# Recognizing a mixed polar and nonpolar surface on methylmalonyl-CoA mutase

A protein surface that mixes charged and nonpolar groups poses a double problem. A binder must cover the nonpolar parts closely, yet every charge it takes out of water needs a partner in return. This site on methylmalonyl-CoA mutase is such a surface, with strands and loops bearing aliphatic and aromatic side chains alongside helices rich in acids and bases.

Target sequence: MAEKIRVLVAKPGLDGHDRGAKVVARALRDAGFEVVYTGLRQTPEEIAEAALQEDVNVVAMSILSGAHPHLFPKVVNLLREKGMDDVLVIGGGVIPEGDIPALKDAGVAAVFTPGTPTGEVVDFIKEHVA

Starting binder, a helical miniprotein of 86 residues: SEIEKRRKKIEKIIKEARELIWDLADKVENGKEEEKEEIIKEIEKMIEYISNLIKLIENDPYFEYNKRILEKDREYFIEEYIKLKQ

Modelled complex:
Amino acid sequence: MAEKIRVLVAKPGLDGHDRGAKVVARALRDAGFEVVYTGLRQTPEEIAEAALQEDVNVVAMSILSGAHPHLFPKVVNLLREKGMDDVLVIGGGVIPEGDIPALKDAGVAAVFTPGTPTGEVVDFIKEHVA
Amino acid sequence: SEIEKRRKKIEKIIKEARELIWDLADKVENGKEEEKEEIIKEIEKMIEYISNLIKLIENDPYFEYNKRILEKDREYFIEEYIKLKQ
């Protein structure tokens, strides 16, 4: 019997109101995923530890501060260091189009903008988590 | 076992608490001036709630990770409480 896909929803740093992350989290729960939130103001190291401790299939990070060029890749690398190469890392928030290729090269599986329909995020996860 | 059953119940409580913590933190960060007194009262309740959760798990090393996170979250709310009471 297939186990539920577990998604860690992370809010790194001191971003303002992130209504998009809550809307996405609700859509994920409605689709049958198990959603786990990180603690507040988590560092990349703490996010990677949470992913291990919660045994997640997906790490979803949303950021508005512009810190994504170093935070997202750092989380990916930390997950690899922990032997969690199979965890799907997806990003969201206000991400300039020009930054997306570098994030994907670093191992971020997809980047979703605030205008992305939540069903698209759900479908992506279903297709890429075995 | 009785210990495993208790740990499962507590894990569920901690997961639910995580969502409540996020919701209040969002309200604290983005709340309106007219909501200030309500937010202060919610923070007081949240600090007590987190303190009770920490007390519930403090004697079980199985929850050391969760305890660390809850302590950090409580510190956040204490700091914000002080700012709002200025």

All structures and changes in binding described here come from a computer model's assessment of predicted interfaces, not from measurement.

At the outset, the binder's helix 1 lays Trp22 against target Val9, Ala10, Lys11, Tyr37 and Leu40, while helix 3 meets the target's Leu40 loop and the helix running from Glu46 to Gln53. Each design is made from, and compared with, the best sequence so far, called the template.

## 1. K15R

Binder Lys15, on helix 1, forms a salt bridge with target Glu34 and lies near the like charge of target Arg6. Replacing it with arginine is predicted to strengthen binding, and this design becomes the template.

Arg15 keeps both neighbors, adds a salt bridge to target Glu54 and rests against target Val36. Its broad guanidinium group probably spans the carboxylates in a way that lysine's amine cannot.

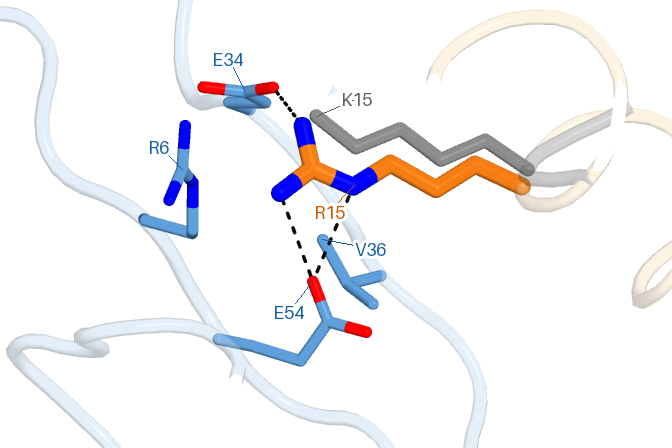
K15R beside target Arg6, Glu34, Val36 and Glu54, with the old side chain gray, the new one orange and target residues blue. Each close-up shows one of several predicted models, with close polar atoms joined by dashes; the text counts only contacts that most of the models share.

## 2. F77W

Phe77, on the binder's helix 3, leans against target Leu40. With tryptophan in its place, predicted affinity is essentially unchanged, and the template keeps phenylalanine. The indole meets the same leucine and finds no further partner, which may be why its extra area brings nothing.

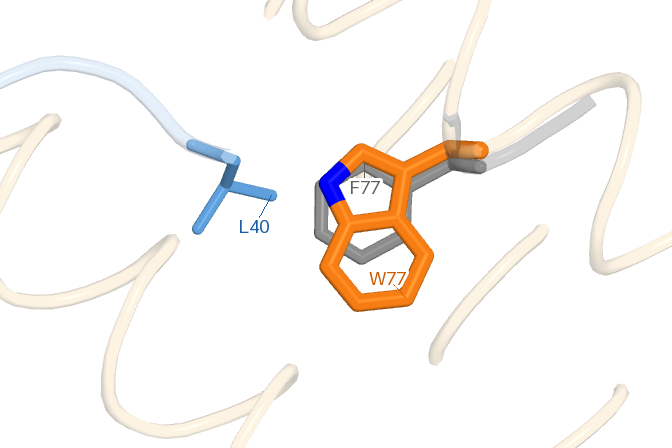
F77W next to target Leu40.

## 3. E11K/E48K/Y65F

Binder Glu11 (helix 1) and Glu48 (helix 2) have no lasting contact with the target, whereas Tyr65 (helix 3) lies across target Glu49, Ala50 and Gln53. The combination is computed to be favorable, and all three substitutions are carried forward.

Phe65 covers the same patch and extends to target Glu46, which binder Ile69 now also touches. Binder Lys11 only grazes target Gln53, and Lys48 stays out of contact. Dropping the hydroxyl may let the ring settle better on the helix, but the added positive charge could also suit this acidic region, and the effects cannot be separated.

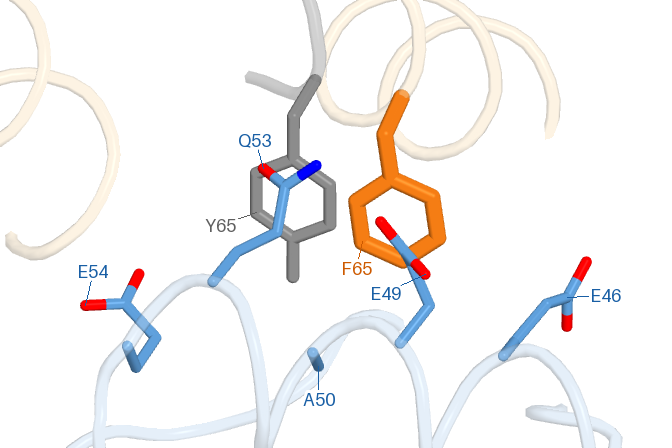
Y65F with target Glu46, Glu49, Ala50, Gln53 and Glu54.

## 4. I69T

Binder Ile69, a turn along helix 3 from Phe65, contacts target Gln42 and Glu46. Threonine here leaves predicted binding about where it was, so the template stands. The smaller side chain merely brushes target Gly39 and Gln42, suggesting that the isoleucine's contacts contribute little.

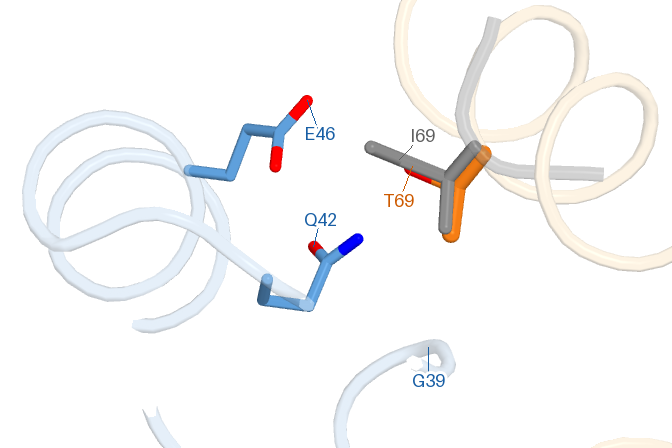
I69T near target Gly39, Gln42 and Glu46.

## 5. R15D/R18K/F65R

In the template, Arg15 bridges target Glu34 and Glu54, Arg18 of helix 1 lies along target Tyr37 and Thr38, and Phe65 covers the patch around target Ala50. Predicted affinity falls steeply, and the design is set aside.

Binder Asp15 loses the salt bridges and faces the like charge of target Glu54, although binder Lys11 now pairs with that glutamate, close to target Arg6. Lys18 retains only target Tyr37. Arg65 hydrogen-bonds to target Gln53, but both it and Ile69 lose target Glu46. Charge reversal at position 15 is a plausible cause, though it is not tested alone.

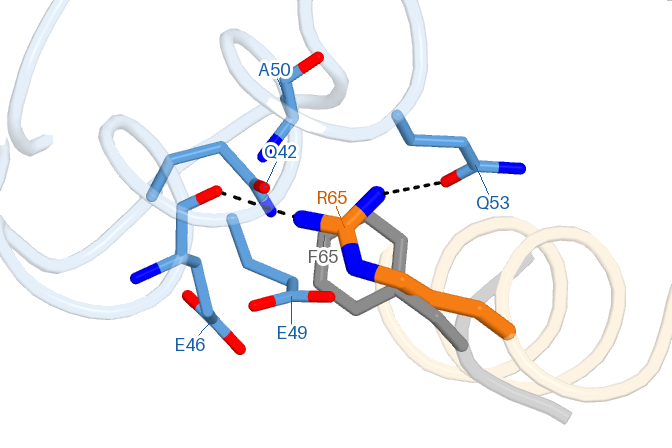
F65R with target Gln42, Glu46, Glu49, Ala50 and Gln53.

## 6. E19M/F65A/I69W

Binder Glu19, on helix 1, pairs with target Arg29 and touches target Tyr37. Phe65 and Ile69 sit against the stretch from target Gln42 to Gln53. These substitutions are predicted to weaken binding greatly, and none is kept.

Met19 holds on to Tyr37 without the salt bridge, and Ala65 scarcely reaches the target. Trp69 takes over target Glu49, Ala50 and Gln53, while binder Arg68 pairs with Glu49. A ring supplied from the next helical turn apparently does not make up for the combined losses.

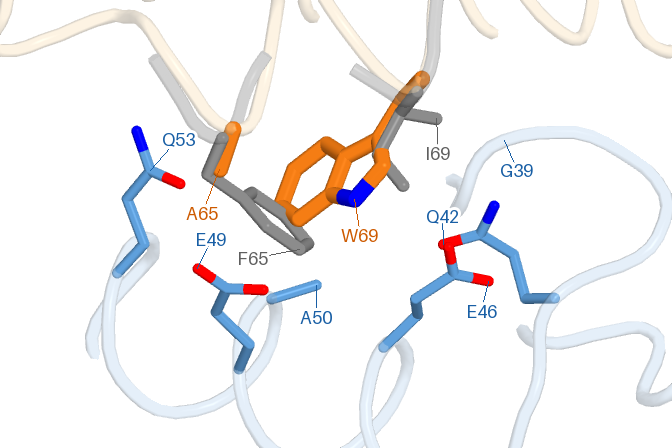
I69W and F65A facing target Glu46, Glu49, Ala50 and Gln53.

## 7. D73E

Asp73, on the binder's helix 3, touches target Leu40 and hydrogen-bonds to its backbone. Lengthening it to glutamate is computed to be unfavorable, so aspartate stays.

Glu73 makes the same interactions, and binder Arg18 gains contact with target Gly39, so the contacts do not explain the result. A longer, more flexible side chain may cost more to hold in place.

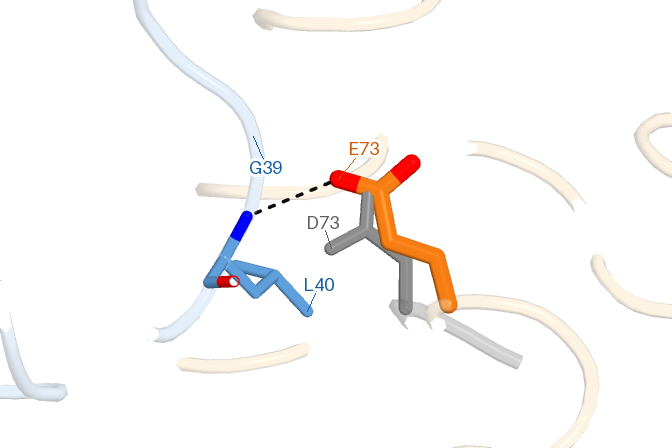
D73E beside target Gly39 and Leu40.

## 8. I21R/N30S/F77P

Binder Ile21 (helix 1) and Phe77 both contact target Leu40, while Asn30 (helix 1) rests against target His17 and Arg19. Predicted affinity falls sharply, and the template is retained.

The model cannot place this binder reliably, so its contacts are unknown. Putting a charge beside the leucine and a proline within helix 3 could disrupt both the nonpolar cluster and the fold that supports it.

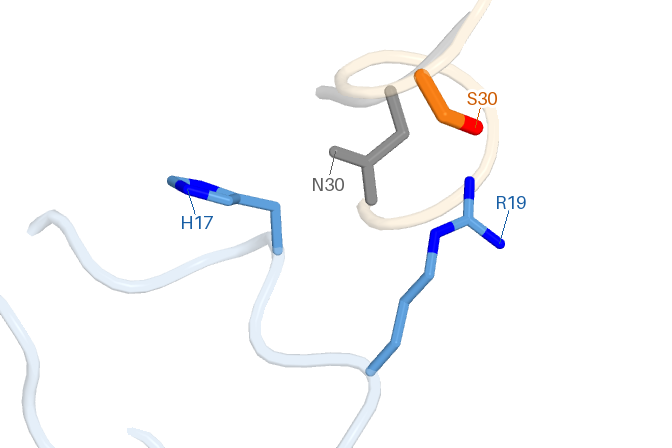
N30S near target His17 and Arg19, with the variant overlaid on the template's pose.

## 9. E19S/E29R/N30P

Along helix 1, binder Glu19 pairs with target Arg29, Glu29 skims target His17, and Asn30 meets target His17 and Arg19. The computed effect is roughly neutral, and the template does not change.

Ser19 still touches target Tyr37 but has no salt bridge. The binder's new Arg29 approaches the like charge of target Arg19, Pro30 has no stable contact, and Trp22 gains contact with target Lys22. The lost interactions seem dispensable, unless that gain masks their cost.

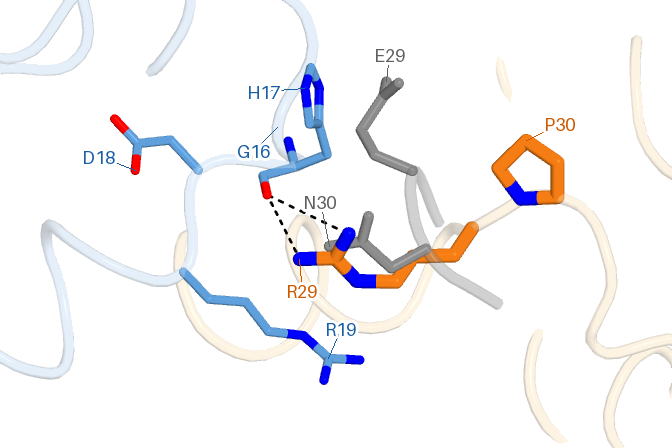
E29R and N30P by target Gly16, His17, Asp18 and Arg19.

## 10. R15M/E19Q/D26T

Each of these helix 1 residues makes an ionic contact: Arg15 with target Glu34 and Glu54, Glu19 with target Arg29, and Asp26 with target Lys11. Neutralizing them together is computed to be strongly unfavorable, and the design is dropped.

Met15 only brushes target Val36 and Glu54, Gln19 touches target Tyr37, and Thr26 meets target Asp18. Binder Phe65 and Ile69 lose target Glu46, while Arg68 pairs with target Glu49. Since design 9 tolerates losing the Glu19 bridge, positions 15 and 26 are the likelier sources of the penalty.

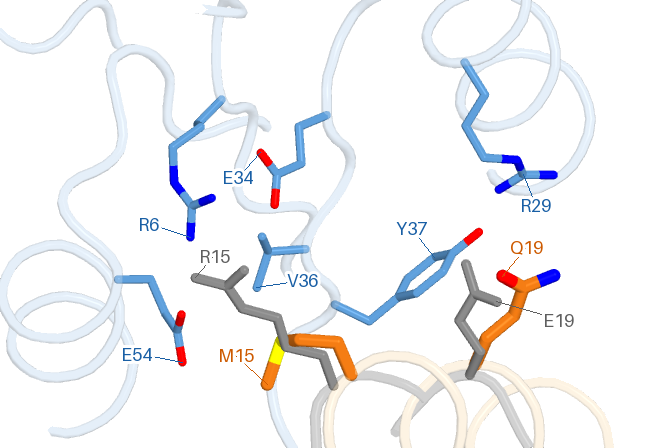
R15M and E19Q with target Arg29, Glu34, Val36, Tyr37 and Glu54.

## 11. A25S/Y76H/E79D

Binder Ala25, on helix 1, touches target Leu40. On helix 3, Tyr76 lies over target Leu40 and Arg41, and Glu79 pairs with that arginine. Predicted affinity holds about level, leaving the template in place.

Ser25 and His76 both maintain contact with Leu40, but neither His76 nor Asp79 engages Arg41. Covering the target's leucine may matter more than these contacts with its neighbor.

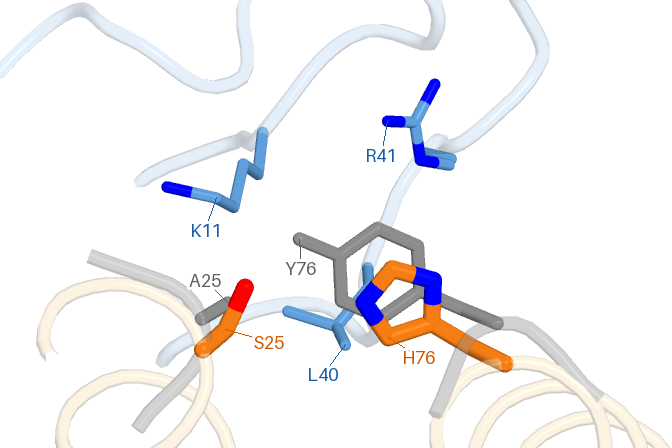
Y76H and A25S with target Lys11, Leu40 and Arg41.

## 12. R18P/D26V/E29L

Binder Arg18 lies along target Tyr37 and Thr38, Asp26 pairs with target Lys11, and Glu29 lightly touches target His17. The set is predicted to weaken binding and is not adopted.

Pro18 keeps only Tyr37, Val26 meets target Asp18, and Leu29 lies against target Leu14, Asp15 and Gly16. New polar contacts appear elsewhere, including a bridge from binder Glu19 to target Lys22, but Arg15 leaves target Val36. A proline that distorts helix 1, the lost Asp26 bridge, or both may outweigh the gains.

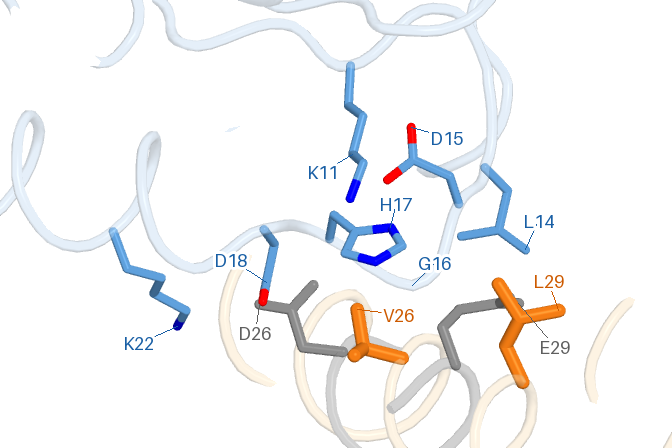
D26V and E29L with target Lys11, Lys22 and the loop from Leu14 to Asp18.

## 13. R15I/E19R/D26E

In the template, Arg15 pairs with target Glu34 and Glu54, Glu19 with target Arg29, and Asp26 with target Lys11. A large fall in predicted affinity follows these substitutions, and all are discarded.

Ile15 contacts target Val36 and binder Arg19 contacts target Tyr37, neither with a salt bridge. Glu26 switches to target Lys22, and Phe65 loses target Glu46. Nonpolar contact probably cannot replace the ion pairs at position 15, though reversing the charge at position 19 may add to the cost.

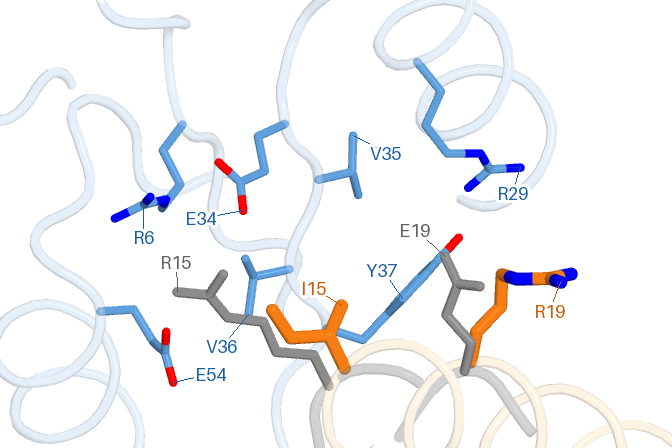
R15I and E19R with target Arg29, Glu34, Val36, Tyr37 and Glu54.

## 14. R18L/E29Q/I69T

Binder Arg18 rests on target Tyr37 and Thr38 without an ionic partner on the target. Glu29 grazes target His17, and Ile69 contacts target Gln42 and Glu46. Predicted affinity rises, and this design becomes the template.

Leu18 preserves the arginine's contacts, Gln29 settles against target Asp15, and Thr69 lightly touches target Gly39 and Gln42. Leucine may cover the same surface without the cost of desolvating a charge, and glutamine may suit the acidic loop better than glutamate. I69T alone is neutral in design 4, which points to the other two substitutions without distinguishing between them.

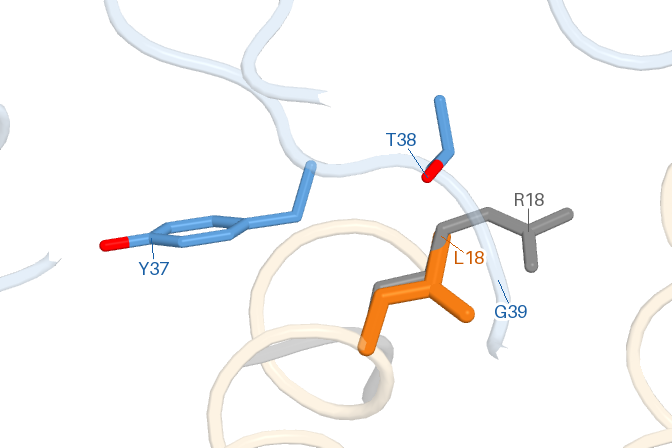
R18L against target Tyr37, Thr38 and Gly39.

## 15. N30S/F65L/Y76K

Binder Asn30 now hydrogen-bonds to target His17, Phe65 spans target Glu46, Glu49, Ala50 and Gln53, and Tyr76 covers target Leu40 and Arg41. The changes are computed to be highly unfavorable, so the template stays.

Ser30 makes only glancing contact, and Leu65 gives up Glu46 and Ala50. Lys76 trades Leu40 for target Leu14 and brings positive charge next to Arg41. Binder Asn66 and Arg68 gain polar contacts with target Gln53 and Glu49, but these probably cannot offset the missing rings and the added repulsion.

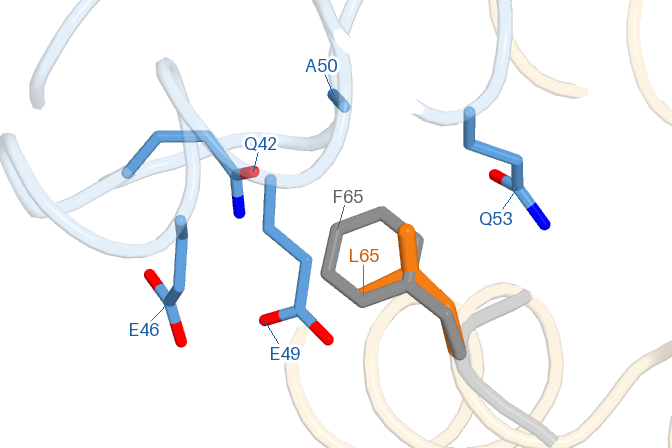
F65L with target Gln42, Glu46, Glu49, Ala50 and Gln53.

## 16. R15K/D26E/K72Q

Binder Arg15 engages target Glu34, Val36 and Glu54, and in this template Asp26 pairs with target Arg19. Lys72, on helix 3, touches target Arg41, hydrogen-bonds to its backbone and forms a salt bridge with target Glu46. Binding is predicted to weaken markedly, and the substitutions are not kept.

Lys15 pairs only with Glu34, Glu26 turns to target Lys22, and Gln72 offers just a hydrogen bond to Glu46. Reversing the substitution of design 1 likely accounts for some of the loss, and removing Lys72's hold on both loop and helix may deepen it.

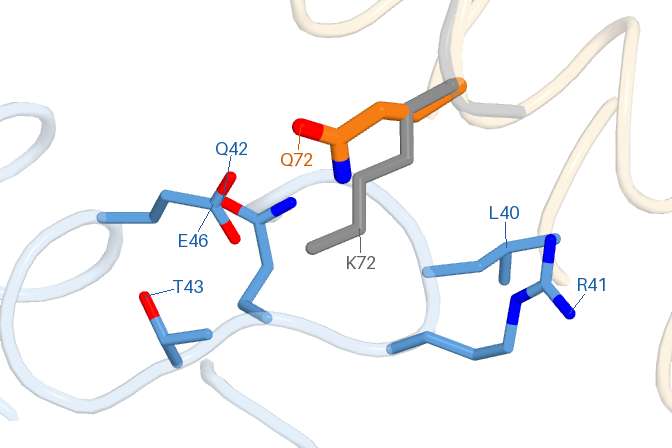
K72Q among target Leu40, Arg41, Gln42, Thr43 and Glu46.

## What the target asks of a binder

The best design overall is design 14, which carries E11K/K15R/R18L/E29Q/E48K/Y65F/I69T. Its interface is modelled with confidence, and it is predicted to bind far more strongly than the starting binder.

Final sequence: SEIEKRRKKIKKIIREALELIWDLADKVQNGKEEEKEEIIKEIEKMIKYISNLIKLIENDPYFEFNKRTLEKDREYFIEEYIKLKQ

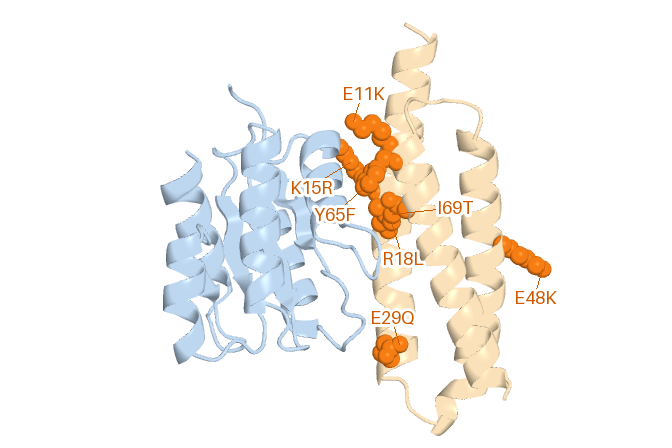
The whole final complex, with the target pale blue, the binder pale orange and side chains that differ from the start as orange spheres.

The predictions favor a largely nonpolar center, with binder Ile21, Trp22, Ala25, Tyr76 and Phe77 gathered around target Leu40, although Trp22 itself is never varied. Serine at 25, histidine at 76 and tryptophan at 77 preserve that contact and appear tolerated. Leucine at 18 against target Tyr37 and phenylalanine at 65 over target Ala50 are also favored, on evidence from combined substitutions only.

Around this center, the clearest preference is for arginine at 15, reaching target Glu34 and Glu54, and for aspartate over glutamate at 73, against the target backbone. Binder Asp26 and Lys72 seem worth keeping, though neither is changed alone, while positions 19, 29, 30 and 69 accept some variation. The predictions argue against removing the positive charge at 15, replacing the ring at 65 with a nonaromatic side chain, placing basic residues at 21 or 76, and putting proline at 18 or 77 within the binding helices.